Interviewer: The target is a Streptomyces DUF6415 family natural product biosynthesis protein: MTAPASKVVPLDLETMRACADRTLANDAEVLSPDVLETLTLQLHGHLMLAVPEVETVGQALPEDSVARACARFCVGEARLRLSAQPGRSLSARIAQSQRLARSVRALCDHYENDDHQCPNAPE

The starting binder is a nanobody: QVQLQESGGGLVQAGGSLRLSCAVSGSTFSFRYVGWYRQAPGKQREFVASIDDGIPDEYRDSVKGRFTISRDNAKNTVYLQMNSLKPEDTAVYYCNALRDGGGYPDRAFMYWGQGTQVTVSS

Computed backbone of the complex, before any changes:
Amino acid sequence: MTAPASKVVPLDLETMRACADRTLANDAEVLSPDVLETLTLQLHGHLMLAVPEVETVGQALPEDSVARACARFCVGEARLRLSAQPGRSLSARIAQSQRLARSVRALCDHYENDDHQCPNAPE
Amino acid sequence: QVQLQESGGGLVQAGGSLRLSCAVSGSTFSFRYVGWYRQAPGKQREFVASIDDGIPDEYRDSVKGRFTISRDNAKNTVYLQMNSLKPEDTAVYYCNALRDGGGYPDRAFMYWGQGTQVTVSS
Repeated sequence: MTAPASKVVPLDLETMRACADRTLANDAEVLSPDVLETLTLQLHGHLMLAVPEVETVGQALPEDSVARACARFCVGEARLRLSAQPGRSLSARIAQSQRLARSVRALCDHYENDDHQCPNAPE
Repeated sequence: QVQLQESGGGLVQAGGSLRLSCAVSGSTFSFRYVGWYRQAPGKQREFVASIDDGIPDEYRDSVKGRFTISRDNAKNTVYLQMNSLKPEDTAVYYCNALRDGGGYPDRAFMYWGQGTQVTVSS
């Protein structure tokens, strides 16, 4: 590169998804409070990195694309979840971490495939 | 069963006005995001306007200044006021809504109405 452009480090989707999957696993409530806190900090960090990247992907999509609306919606939901303060109970902390994990998965999907759309509501 | 129902379409002469409605039925919840799309025969569906709490309303450039999107939370209804209509606005108009699926679907879901016909004669 003769003049470095602003270097964008690609999101590590495998690591992000692994963190989210662990948080959403059927046995997540057996995690120690320390492990839960570590996962929650990691999820928060993943979202802080992913939100601006997916926002950029969405802004580049054609105006007529439903995928653009979906990406922008998921970015908005992630921002709301990042700003939320859960109650102090373990169950409230688990539920909040699960919400963060769902946003991590959604943003990974939009980053990986810019035509990704929210699924139609189930019957 | 949650459904979106459009109404207010019809036949109108160029320069006229129509107001479309997108009403939510089958639930008490409201949607943060509602968008209007349109599709003319033989063309791809195109974005028209959207309303989303906390961000400015968005419009397709060709309708900006002529169309206004608004929401009546008491009626759980989104409106599209269409003024200065042109034959090019002839299409089936669809409303689209996005809702966070809560704790147990992993992602947001989208809902579509059945569409309402708008025909603008010259």

Where do they meet?

Designer: Numbering each chain sequentially, the nanobody covers target Val66, Ala69 and Phe73 on a helix, nearby charged residues, and the tail from Cys118 to Pro122. Every structure and binding outcome here is a computational prediction, not a measurement.

Interviewer: What happens with R32L, E58Q and D100Y?

Designer: This candidate is predicted to bind far more weakly, with no reliable pose. Binder Arg32, Glu58 and Asp100 normally form salt bridges with target Glu77, Arg68/Arg72 and Arg81, respectively. Removing those charges probably costs anchoring.

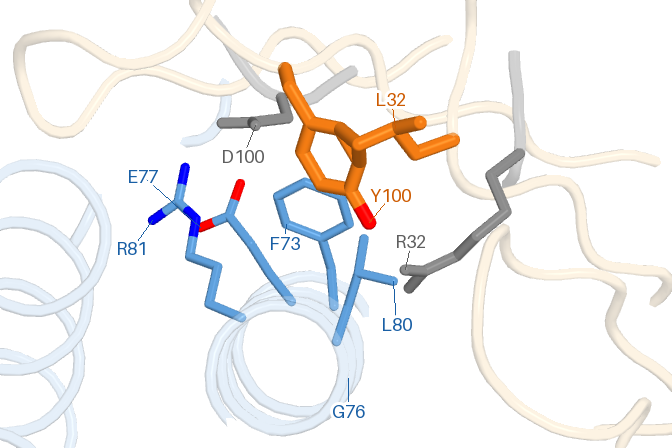
D100Y and R32L near target Phe73, Glu77 and Arg81, with old side chains gray, new ones orange and target residues blue. Dashes in these pictures mark polar contacts in a single prediction; the text counts only contacts that most of the models share.

Interviewer: And E58L, R99S and P105K?

Designer: They are computed to be strongly unfavorable, and placement is uncertain. Binder Arg99 and Pro105 only graze the target, so I suspect CDR2 Glu58, whose salt bridges leucine cannot make.

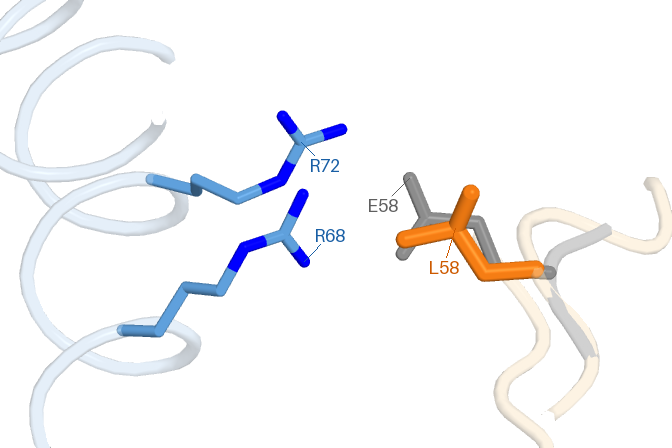
E58L, overlaid on the earlier pose, beside target Arg68 and Arg72.

Interviewer: What about Y33F and Y111V?

Designer: Much weaker binding is predicted. In CDR1, phenylalanine keeps tyrosine's packing against target Ala69 and Phe73, while in CDR3 the shorter valine nearly loses target Ala121. These modest changes don't fully explain the drop.

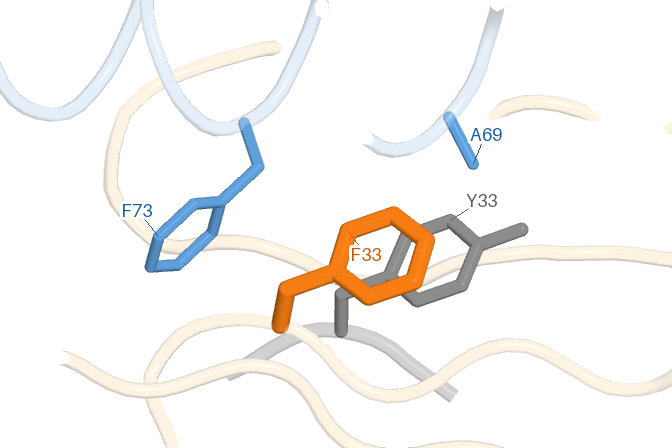
Y33F beside target Ala69 and Phe73.

Interviewer: G103K and A108S, both in CDR3?

Designer: The pair is computed to be very unfavorable, leaving no dependable pose. Binder Gly103 has no steady contact, but Ala108 rests against target Phe73 and Cys118, where a polar hydroxyl may fit poorly.

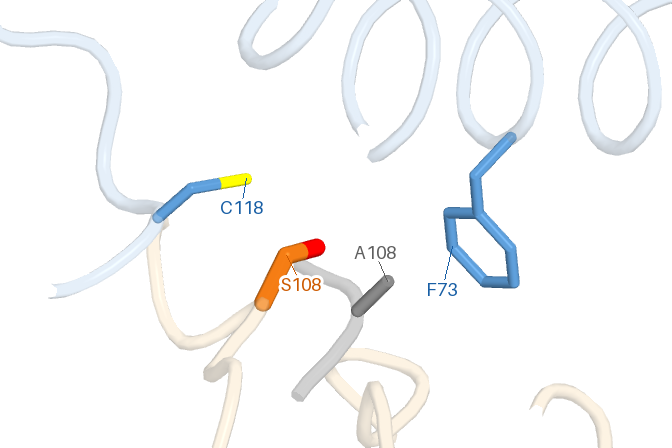
A108S beside target Phe73 and Cys118.

Interviewer: How about P105E, A108W and F109E?

Designer: That candidate is predicted to bind much more weakly. Tryptophan still reaches target Phe73, but the pose shifts, perhaps to accommodate its bulk. Glutamate loses binder Phe109's packing on target Pro119, Ala121 and Pro122, while binder position 105 stays marginal.

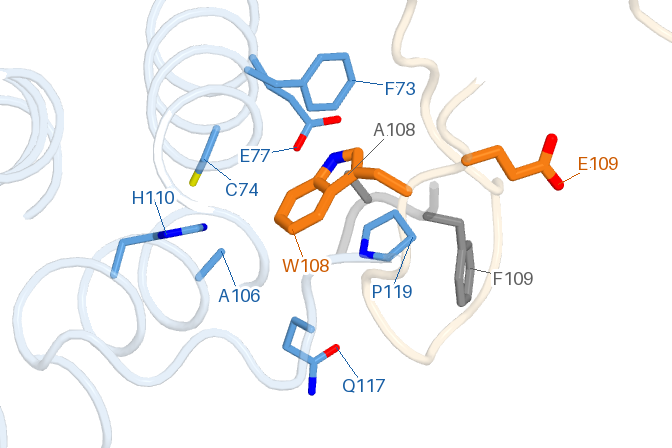
A108W and F109E near target Phe73, Cys74, Gln117 and Pro119.

Interviewer: And G54F, D106S and R107G?

Designer: These are predicted to tighten binding, and the candidate becomes the working design. In CDR2, Phe54 adds hydrophobic contact with target Leu80 that glycine lacks. Binder position 106 trades a salt bridge to target Arg105 for packing on target Pro119, which position 107 releases. The new ring plausibly helps, though its effect isn't isolated.

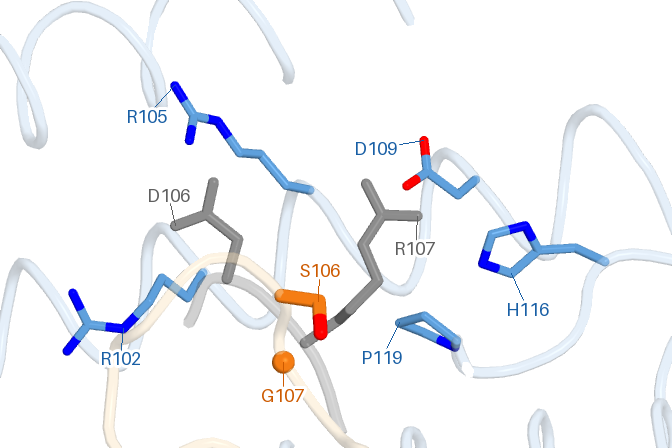
D106S and R107G near target Arg102, Arg105 and Pro119.

Interviewer: From there, L98R and Y111F?

Designer: They are computed to be highly unfavorable, with no trustworthy pose. CDR3 Leu98 nestles among target Ala69, Cys70, Phe73 and Cys118, probably a poor place to bury a charge. Binder Tyr111, against target Ala121, loses only its hydroxyl.

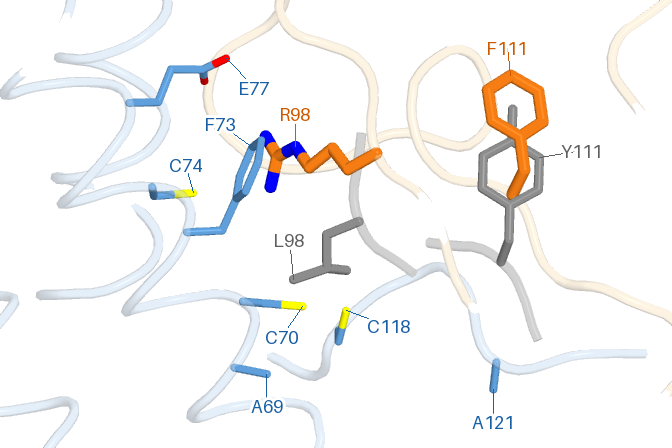
L98R and Y111F near target Ala69, Cys70, Phe73, Cys118 and Ala121.

Interviewer: What do F109L and M110N do?

Designer: Predicted binding is about unchanged, so neither is kept. Leucine retains target Pro119 and Ala121 but loses Pro122. Asparagine gives up target Val66 and hydrogen-bonds to Cys118's backbone. Its own backbone still bonds with target Pro119 and Ala121, which may explain the tolerance.

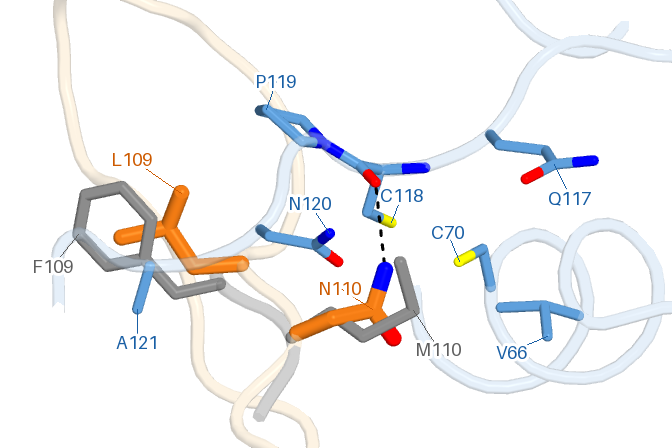
M110N and F109L near target Val66, Cys118, Pro119 and Ala121.

Interviewer: R32F with R99L?

Designer: This one is predicted to bind far more weakly. CDR1 Arg32 pairs with target Glu77 and hydrogen-bonds to Phe73's backbone. Phenylalanine can do neither and merely brushes Phe73. Binder position 99 loses only a glancing contact, making Arg32 the likelier loss.

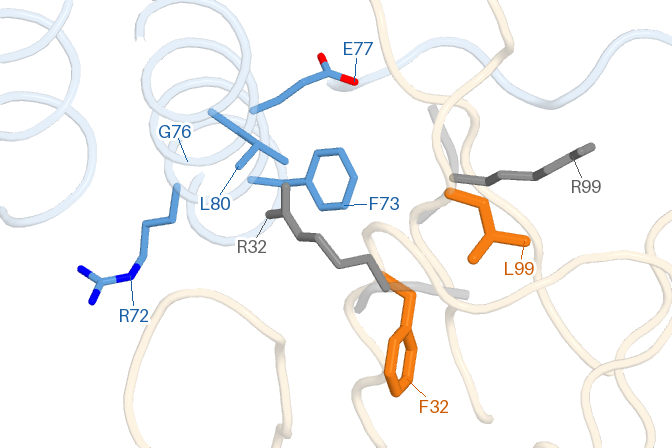
R32F and R99L near target Phe73 and Glu77.

Interviewer: And D53T, D100P and M110A?

Designer: They are computed to be roughly neutral and aren't carried forward. Binder position 53 has no steady contact either way. Proline loses the bridge to target Arg81, but removes a negative charge near Glu77 and packs against Glu77 and Phe73, possibly an even trade. Alanine sheds methionine's packing yet keeps the backbone bonds.

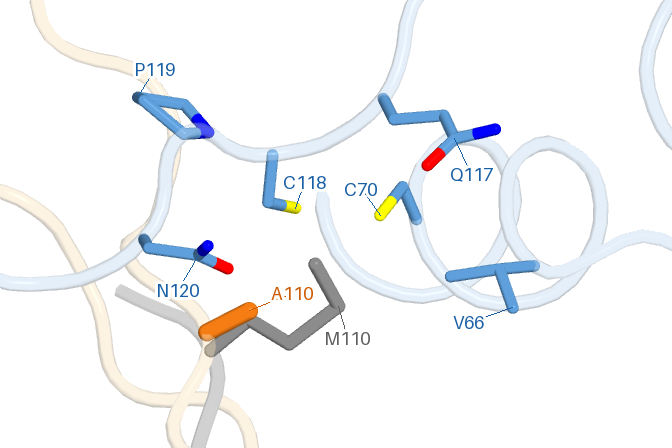
M110A near target Val66, Pro119 and Asn120.

Interviewer: What about R32F with F54L?

Designer: Predicted binding is much weaker, and no convincing pose emerges. Binder Arg32's polar group disappears again, and the side chain facing target Leu80 shrinks. Either could contribute.

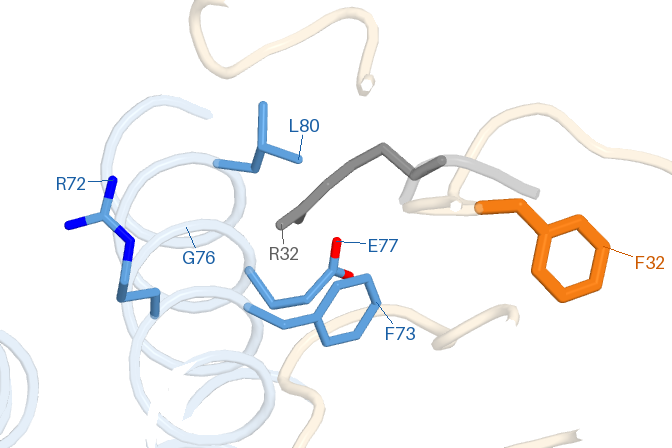
R32F, overlaid on the earlier pose, near target Phe73 and Glu77.

Interviewer: Y33H and F54K?

Designer: Together they are computed to be strongly unfavorable. Histidine keeps target Phe73 but loses Ala69. Lysine still touches target Leu80, though its charge may suit that hydrophobic neighbor poorly. Binder Arg32 also loses its hydrogen bond to target Phe73.

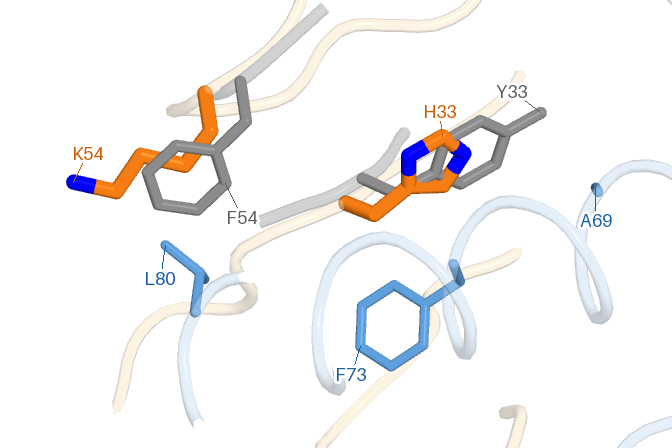
Y33H and F54K near target Ala69, Phe73 and Leu80.

Interviewer: How do L98M and G101R fare?

Designer: The candidate is predicted to bind more tightly and becomes the working design. Methionine, flexible and still nonpolar, keeps target Ala69, Cys70 and Phe73 while releasing Cys118. Arginine reaches target Pro119, which glycine doesn't. Binder Phe54 also gains target Gly76 and Arg79, although a few contacts elsewhere lapse. Neither edit can take sole credit.

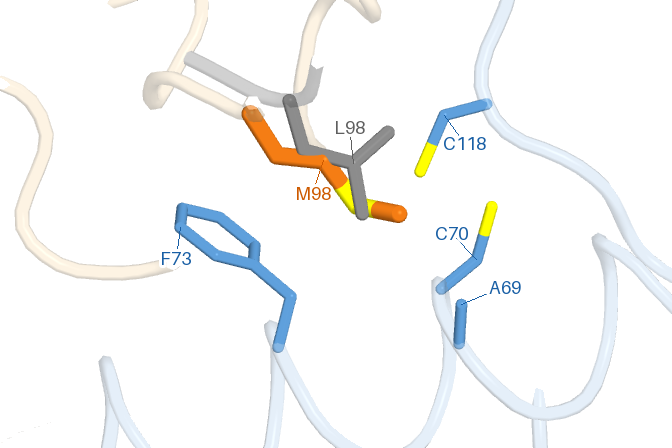
L98M among target Ala69, Cys70, Phe73 and Cys118.

Interviewer: And D53T with D100P on this background?

Designer: Here they are computed to be unfavorable. Binder position 53 still lacks steady contact, and proline again swaps target Arg81 for Phe73 and Glu77. But binder Phe54 loses its new contacts, which may be why the trade now costs something.

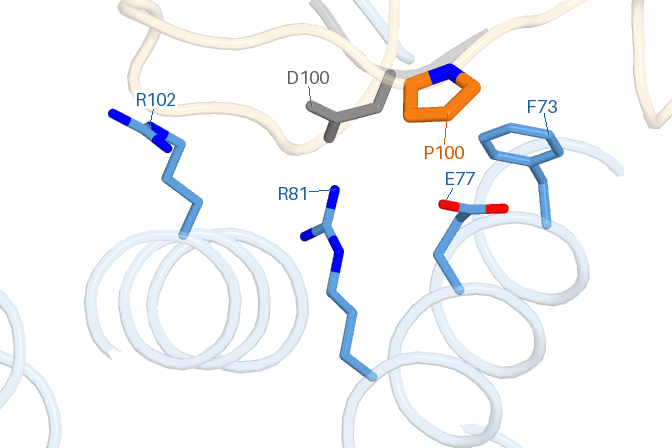
D100P near target Phe73, Glu77 and Arg81.

Interviewer: R32N, D52V and R99K?

Designer: Far weaker binding is predicted. Asparagine touches target Phe73 but lacks arginine's hydrogen bond and salt bridge, probably being too short and uncharged. Valine loses a faint contact with target Gly76, lysine still grazes Phe73, and binder Phe54 releases target Gly76 and Arg79.

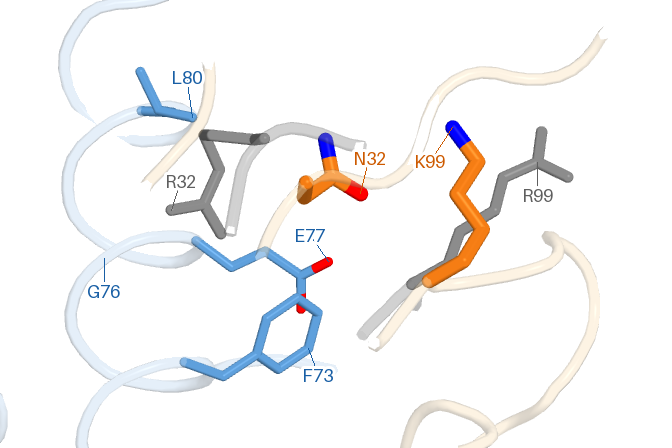
R32N and R99K near target Phe73, Gly76 and Glu77.

Interviewer: Which design comes out best?

Designer: The one carrying G54F, L98M, G101R, D106S and R107G, predicted to bind more tightly than the start, with a confidently modelled interface: QVQLQESGGGLVQAGGSLRLSCAVSGSTFSFRYVGWYRQAPGKQREFVASIDDFIPDEYRDSVKGRFTISRDNAKNTVYLQMNSLKPEDTAVYYCNAMRDRGGYPSGAFMYWGQGTQVTVSS

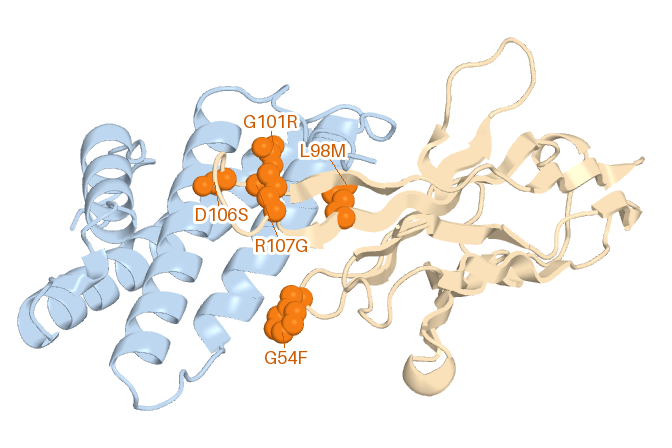
The final complex, with the target pale blue, the binder pale orange and changed side chains as orange spheres.

Interviewer: So what does this target want?

Designer: The predictions favor nonpolar packing around target Phe73, from binder Tyr33, methionine or leucine at 98, and a small Ala108. Around that core they favor complementary charges: binder Arg32 to target Glu77, Glu58 to Arg68 and Arg72, and Asp100 to Arg81. Binder Phe54 suits target Leu80. The target's tail appears to want a hydrophobic side chain at binder position 109 and backbone pairing at 110, where the side chain can vary.

Since the edits come in groups, individual lessons remain inferences, but the predictions argue against replacing binder Arg32 or Tyr33, neutralizing Glu58, placing charge at 54, 98 or 109, and making 108 polar or bulky.